The target was ubiquitin-like protein 5 from Protostomia. The binding site centred on a helix and the loop following it, and the binder was a nanobody (VHH). All structures and binding effects were computed rather than measured, and may be mistaken.

Target sequence: MLEITCNDRLGKKVRVKCNPDDTIGDLKKLIAAQTGTRYDKIVLKKWYTIYKDNIKLADYEIHDGMNIELYYQ

Starting nanobody sequence: DVQLVESGGGLVQPGGSLRLSCAASGFTISTYNMGWFRQAPGKEREFIGSILKQLNETFYAVSEKGRFTISRDNSKNTLYLQMNSLRPEDTAVYYCAASSQYGVSSNYKYWGQGTLVTVSS

Numbering is sequential along each chain, not by an antibody scheme. Initially, binder F47 (framework) and S50, L52, L55 and F59 (CDR2) covered the target helix from K29 to Q34. Binder N33 (CDR1), S99 and Y108 (CDR3) met the loop around target G36.

The first variant, S50L with G103Y and N107Q, was predicted to impair binding. Binder S50 had sat against target A33 and hydrogen-bonded to its backbone, whereas the two CDR3 residues made little or no contact. No reliable pose emerged. Leucine lacks the serine hydroxyl and may have crowded the helix, although its effect was not isolated.

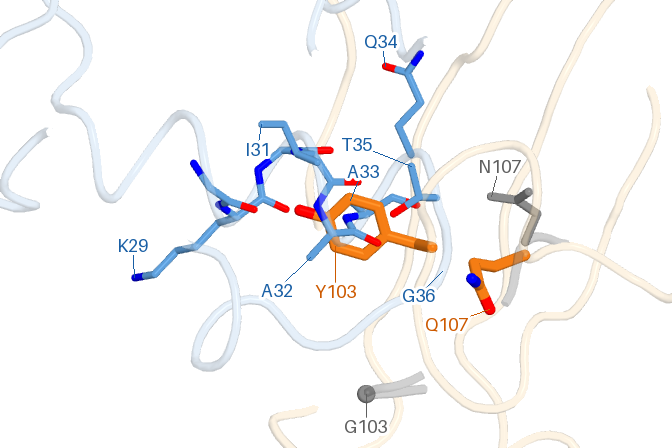
G103Y and N107Q overlaid on the earlier pose near target K29–G36, with old side chains gray, new ones orange and target residues blue. Here and below, any dashes link polar atoms that lie close in one sampled model; the text follows the consensus of the predictions, so the two can differ.

With G103T and Y108D installed, the nanobody was an inferior binder in the prediction. Binder Y108 had lain across target Q34, T35 and G36 and hydrogen-bonded to the A33 backbone, while G103 had no consistent partner. The variant could not be placed confidently, perhaps because a short, charged aspartate could not cover that surface.

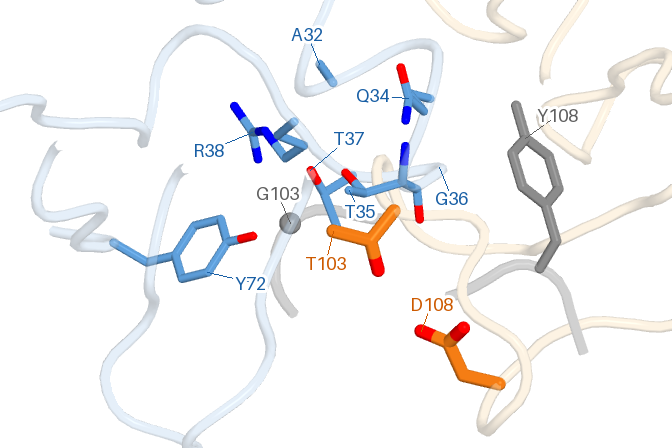
Y108D and G103T on the earlier pose, near target Q34–R38.

In the Q54E, Y108S variant, predicted recognition of the target was poorer. Binder Q54 had touched target Y39 and hydrogen-bonded to its backbone and to D40. Glutamate added a charge there, while serine removed the ring at binder position 108. The pose was uncertain, and this variant alone could not apportion blame.

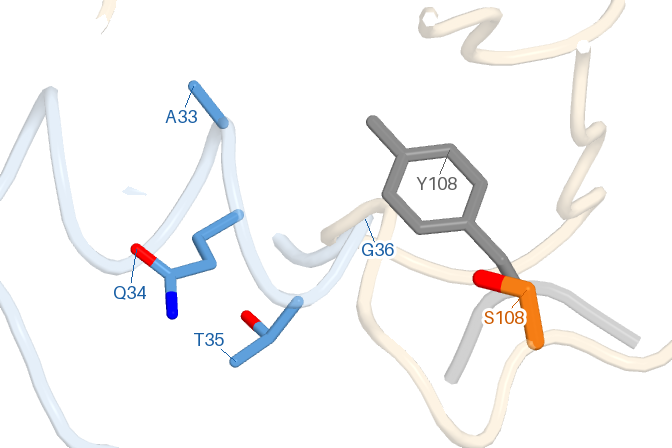
Y108S on the earlier pose, near target A33–G36.

S105G with Y108S was a predicted loss for binding. No dependable complex was obtained. Binder S105 had only grazed target K12, so removal of the tyrosine from the end of the target helix seemed the likelier cause.

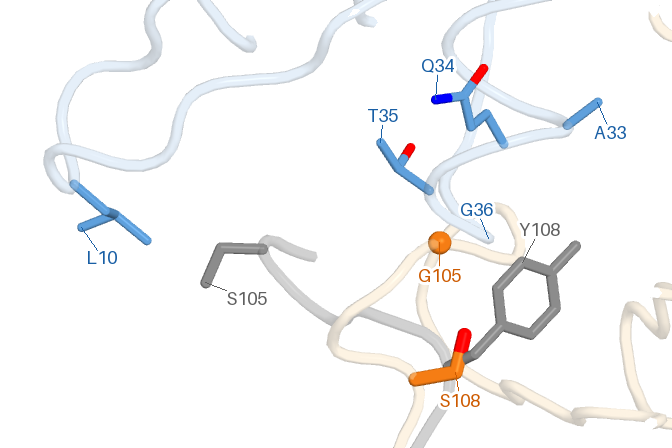
Y108S and S105G on the earlier pose, near target L10 and A33–G36.

S50R, L52P and Y108F came next, and computed affinity worsened. All three original residues had contacted target A33, with binder L52 also reaching A32. The binding mode was unresolved. Arginine's bulk, proline's backbone constraint and the missing tyrosine hydroxyl were each plausible causes.

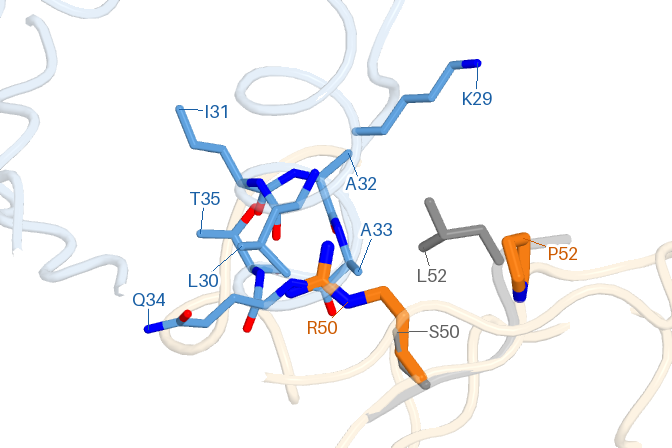
L52P and S50R on the earlier pose, near target K29–T35.

When Q54E and N107G were introduced, the modelled complex was far tighter, and this variant became the running best. Binder E54 exchanged the glutamine's contacts with target Y39 and D40 for a salt bridge to R38. Binder G107 only skimmed target T35–T37, but its neighbours engaged: V104 formed a main-chain hydrogen bond with target R38 and rested on K41, and S105 met target Y72. Binder N33 lost its bond to target G36.

Glycine may have let CDR3 settle closer, although the two changes were not separated. Because Q54E was acceptable here, its earlier setback probably reflected the accompanying Y108S.

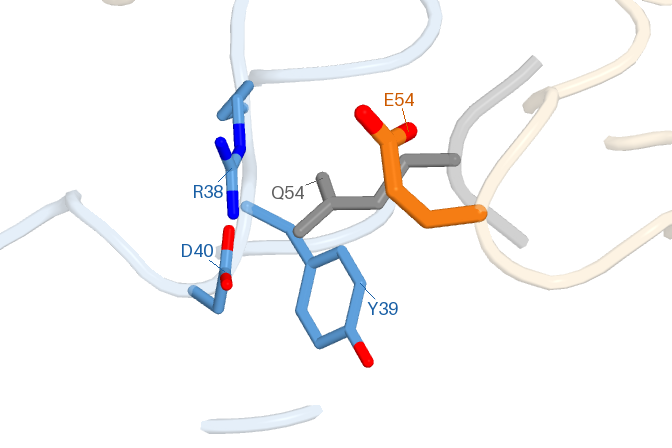
Q54E beside target R38, Y39 and D40.

On this background, L52I, E54F and Y108N gave a large predicted impairment. No trustworthy pose remained. Phenylalanine could not keep the salt bridge to target R38, asparagine offered no ring to T35 and G36, and isoleucine changed the shape facing A32 and A33. Any of these could have contributed.

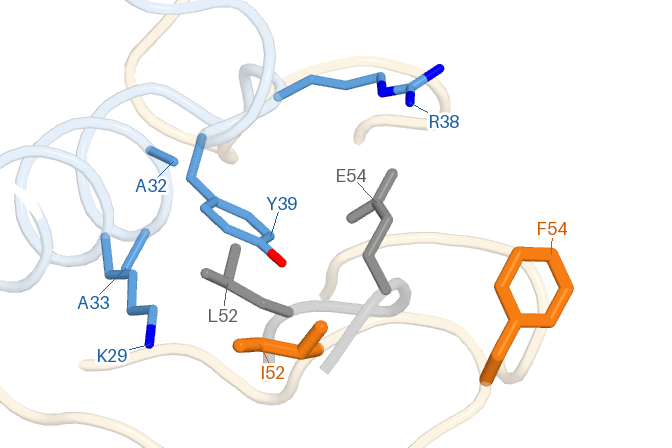
L52I and E54F on the earlier pose, near target A32, A33, R38 and Y39.

With F59W and V104D installed, the nanobody was predicted to be a superior binder, and both changes were carried forward. Binder F59 had touched target K29 and A33, whereas the larger tryptophan spanned D26, K29 and L30. Binder D104 gave up the valine's contacts with target R38, K41 and Y72. Elsewhere, binder N33 gained a hydrogen bond to the target T37 backbone and S50 regained packing against A33, while S99 lost its bond to G36. Broader coverage of the helix may have outweighed the CDR3 losses.

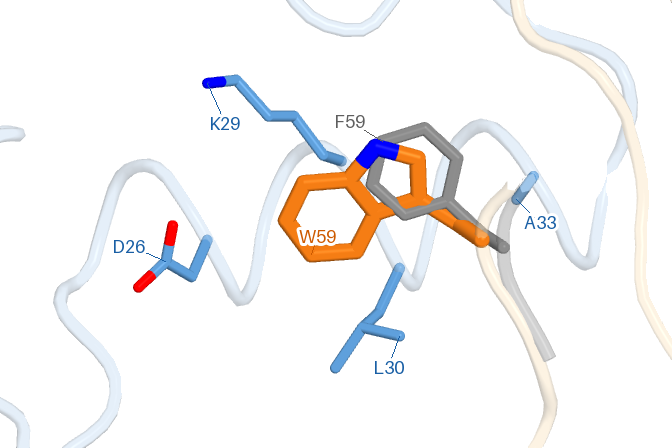
F59W beside target D26, K29, L30 and A33.

In the S50Y, E54Y variant, computed recognition was far poorer. The nanobody had no well-defined placement. Tyrosine was probably too large for the serine's position against target A33, and the second change removed the charge that had paired with target R38.

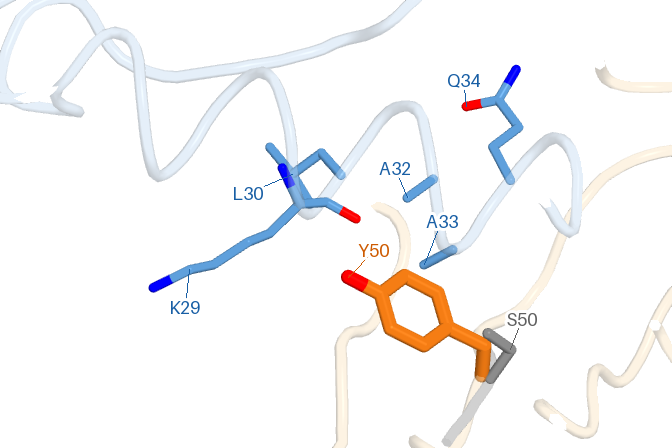
S50Y on the earlier pose, near target K29, L30 and A32–Q34.

S50D with G107Y was a heavy predicted loss. Binder S50 had bonded to the target A33 backbone, and G107 had lain lightly along T35–T37. Burying a carboxylate or inserting a ring could each have been costly, but no reliable structure was available to show which.

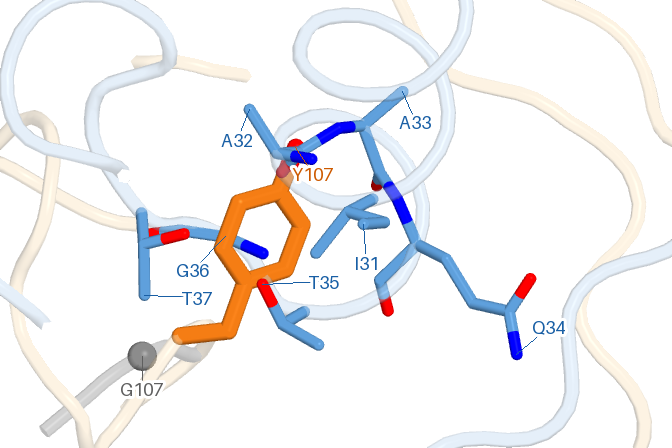
G107Y on the earlier pose, near target I31–T37.

L52S, W59D and D104Y followed, and predicted affinity worsened sharply. Binder L52 and W59 had together covered target D26, K29, L30, A32 and A33, while D104 was marginal. The pose became uncertain. Small polar replacements presumably stripped away hydrophobic packing, and target D26 may also have repelled the new aspartate.

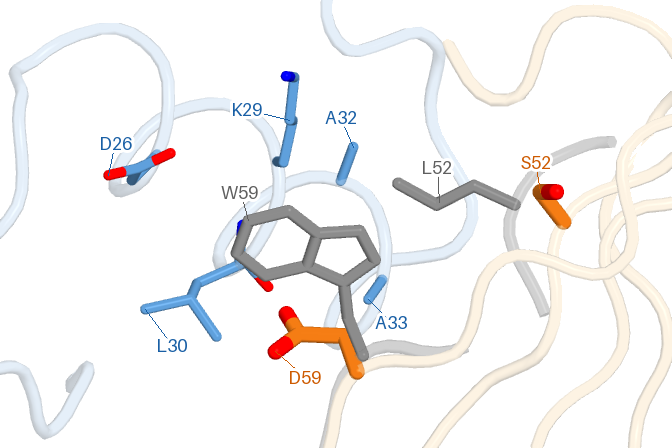
W59D and L52S on the earlier pose, near target D26, K29, L30 and A33.

When S50N and S105E were introduced, the complex was predicted to be far weaker. The serines had rested against target A33 and Y72, respectively, and neither replacement could be positioned with confidence. Even asparagine may have been too large beside the helix, although glutamate near the aromatic ring could also have been responsible.

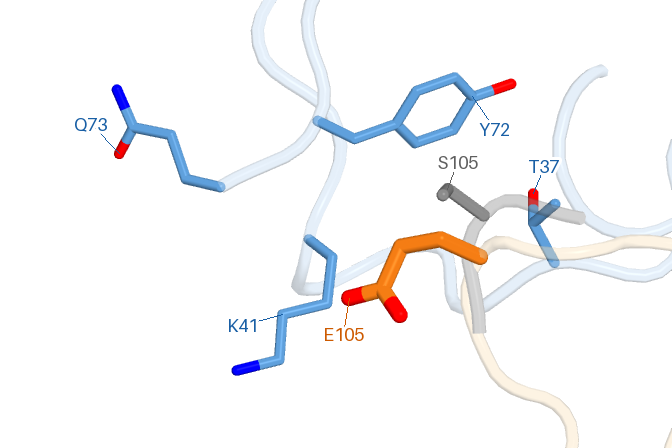
S105E with target T37, K41, Y72 and Q73.

S50V, L52S and G107Q produced a severe computed impairment. No convincing pose was found. Valine removed the hydroxyl facing target A33, serine reduced the nonpolar surface offered to the helix, and glutamine added bulk beside target T35–T37. Their individual effects could not be distinguished.

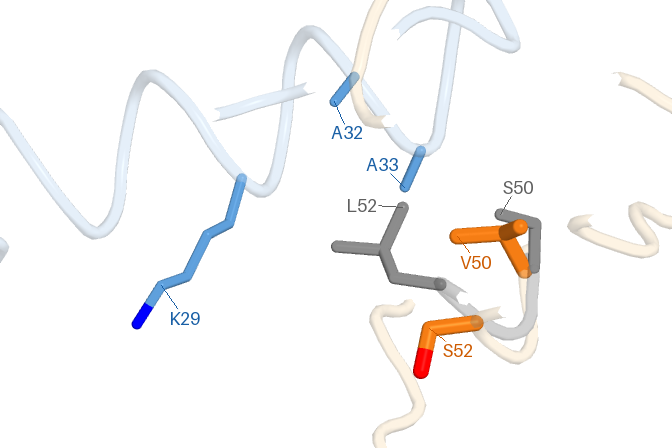
L52S and S50V on the earlier pose, near target K29, A32 and A33.

With W59I, S100D and D104V installed, the nanobody was modelled as a superior binder and became the running best. Binder I59 kept target K29 and L30 and exchanged D26 for A33, suggesting that a ring was unnecessary. The restored V104 recovered its main-chain bond to target R38 and its packing against K41 and Y72. Binder position 100 had no stable partner before or after, so contacts did not explain its role.

Binder E54 now also touched target Y39 and bonded to its backbone, while approaching the like-charged D40. Binder N33 lost target T37, and L52 lost K29. No single change could be credited.

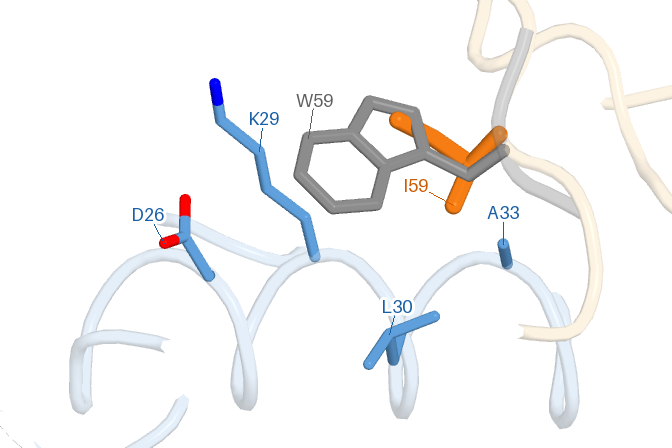
W59I beside target D26, K29, L30 and A33.

In the E54M, Y108W variant, predicted recognition was poorer. Methionine lay against target R38 and D40 but lost the salt bridge and the Y39 backbone bond. Tryptophan still covered target Q34–G36, with a hydrogen bond shifted from the A33 backbone to that of Q34. Packing of binder S50 against target A33 and of I59 against L30 also disappeared, suggesting a looser seat on the helix.

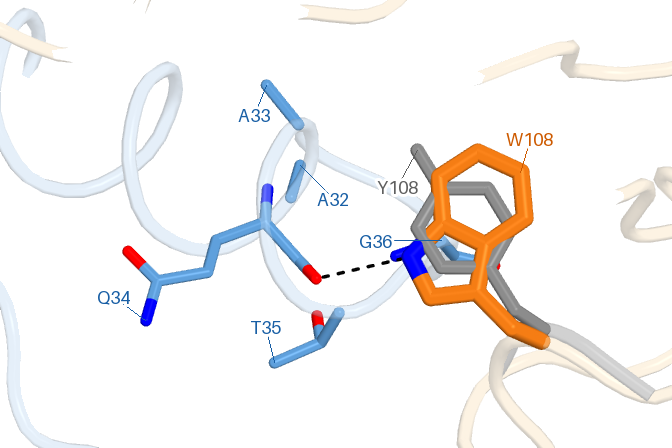
Y108W beside target A32–G36.

S99R with G107P and Y108F was a major predicted loss. Binder S99 had hydrogen-bonded to the target G36 backbone, with G107 and Y108 along the same loop. The variant lacked a credible pose. Arginine may have crowded the loop and proline distorted CDR3, while phenylalanine had no hydroxyl to offer target A33.

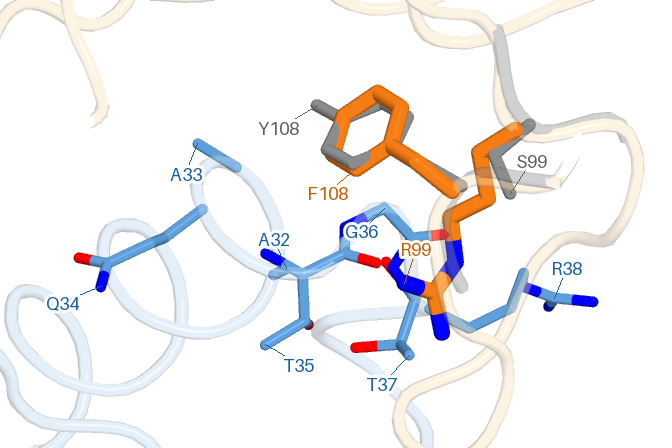
Y108F and S99R on the earlier pose, near target A32–R38.

E54Y, Q101P and G107K were combined, and computed affinity worsened. Binder Y54 touched target R38 without a salt bridge, and position 101 still only brushed it. Binder K107 gained a salt bridge to target D8 and contact with T35, and N33 bonded to the G36 backbone. However, binder V104 lost its main-chain bond to target R38, and Y108 its packing against A33. The gains apparently did not compensate.

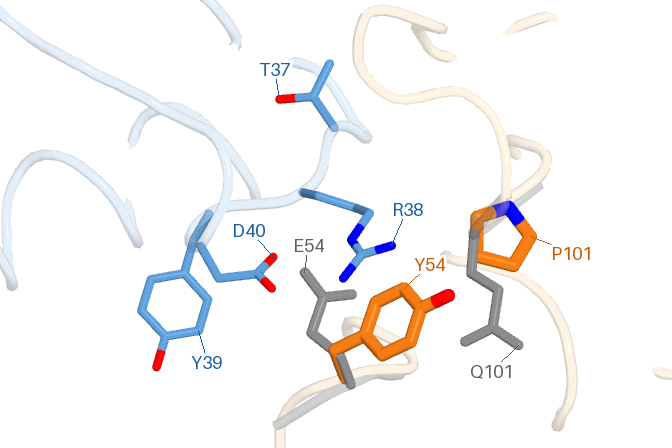
E54Y and Q101P beside target T37–D40.

The best design overall was the W59I, S100D, D104V variant, which differed from the start by Q54E, F59I, S100D and N107G. It was predicted to bind far better than the start, with a confidently modelled interface.

Final sequence: DVQLVESGGGLVQPGGSLRLSCAASGFTISTYNMGWFRQAPGKEREFIGSILKELNETIYAVSEKGRFTISRDNSKNTLYLQMNSLRPEDTAVYYCAASDQYGVSSGYKYWGQGTLVTVSS

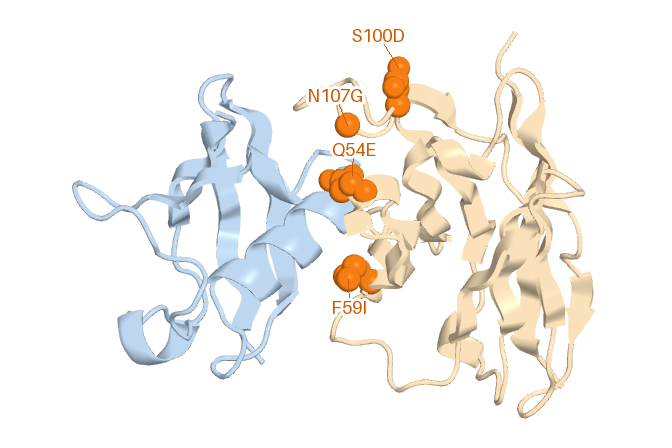
The final complex, with the target pale blue, the binder pale orange and side chains differing from the start as orange spheres.

The predictions favored hydrophobic coverage of the target K29–Q34 helix by binder F47, L52, L55 and position 59, where isoleucine or an aromatic residue served. They also favored hydroxyl-bearing residues against the target backbone: a small S50 and an aromatic Y108 at A33, and S99 at G36. Further along, the preferred binder had an acidic E54 paired with target R38, a nonpolar V104 against K41 and Y72, a small S105, and glycine at 107. At the edges, binder E44 and E57 paired with target R15 and K29, and V62 packed near M1, although these were never varied.

Every variant replacing binder S50, L52, G107 or Y108 fared worse, as did every one that removed E54. Since changes always came in groups, these assignments remained inferences. On balance, the predictions argued against added bulk at 50 or 107, polar replacements at 52 or 59, and loss of either the ring or the hydroxyl at 108.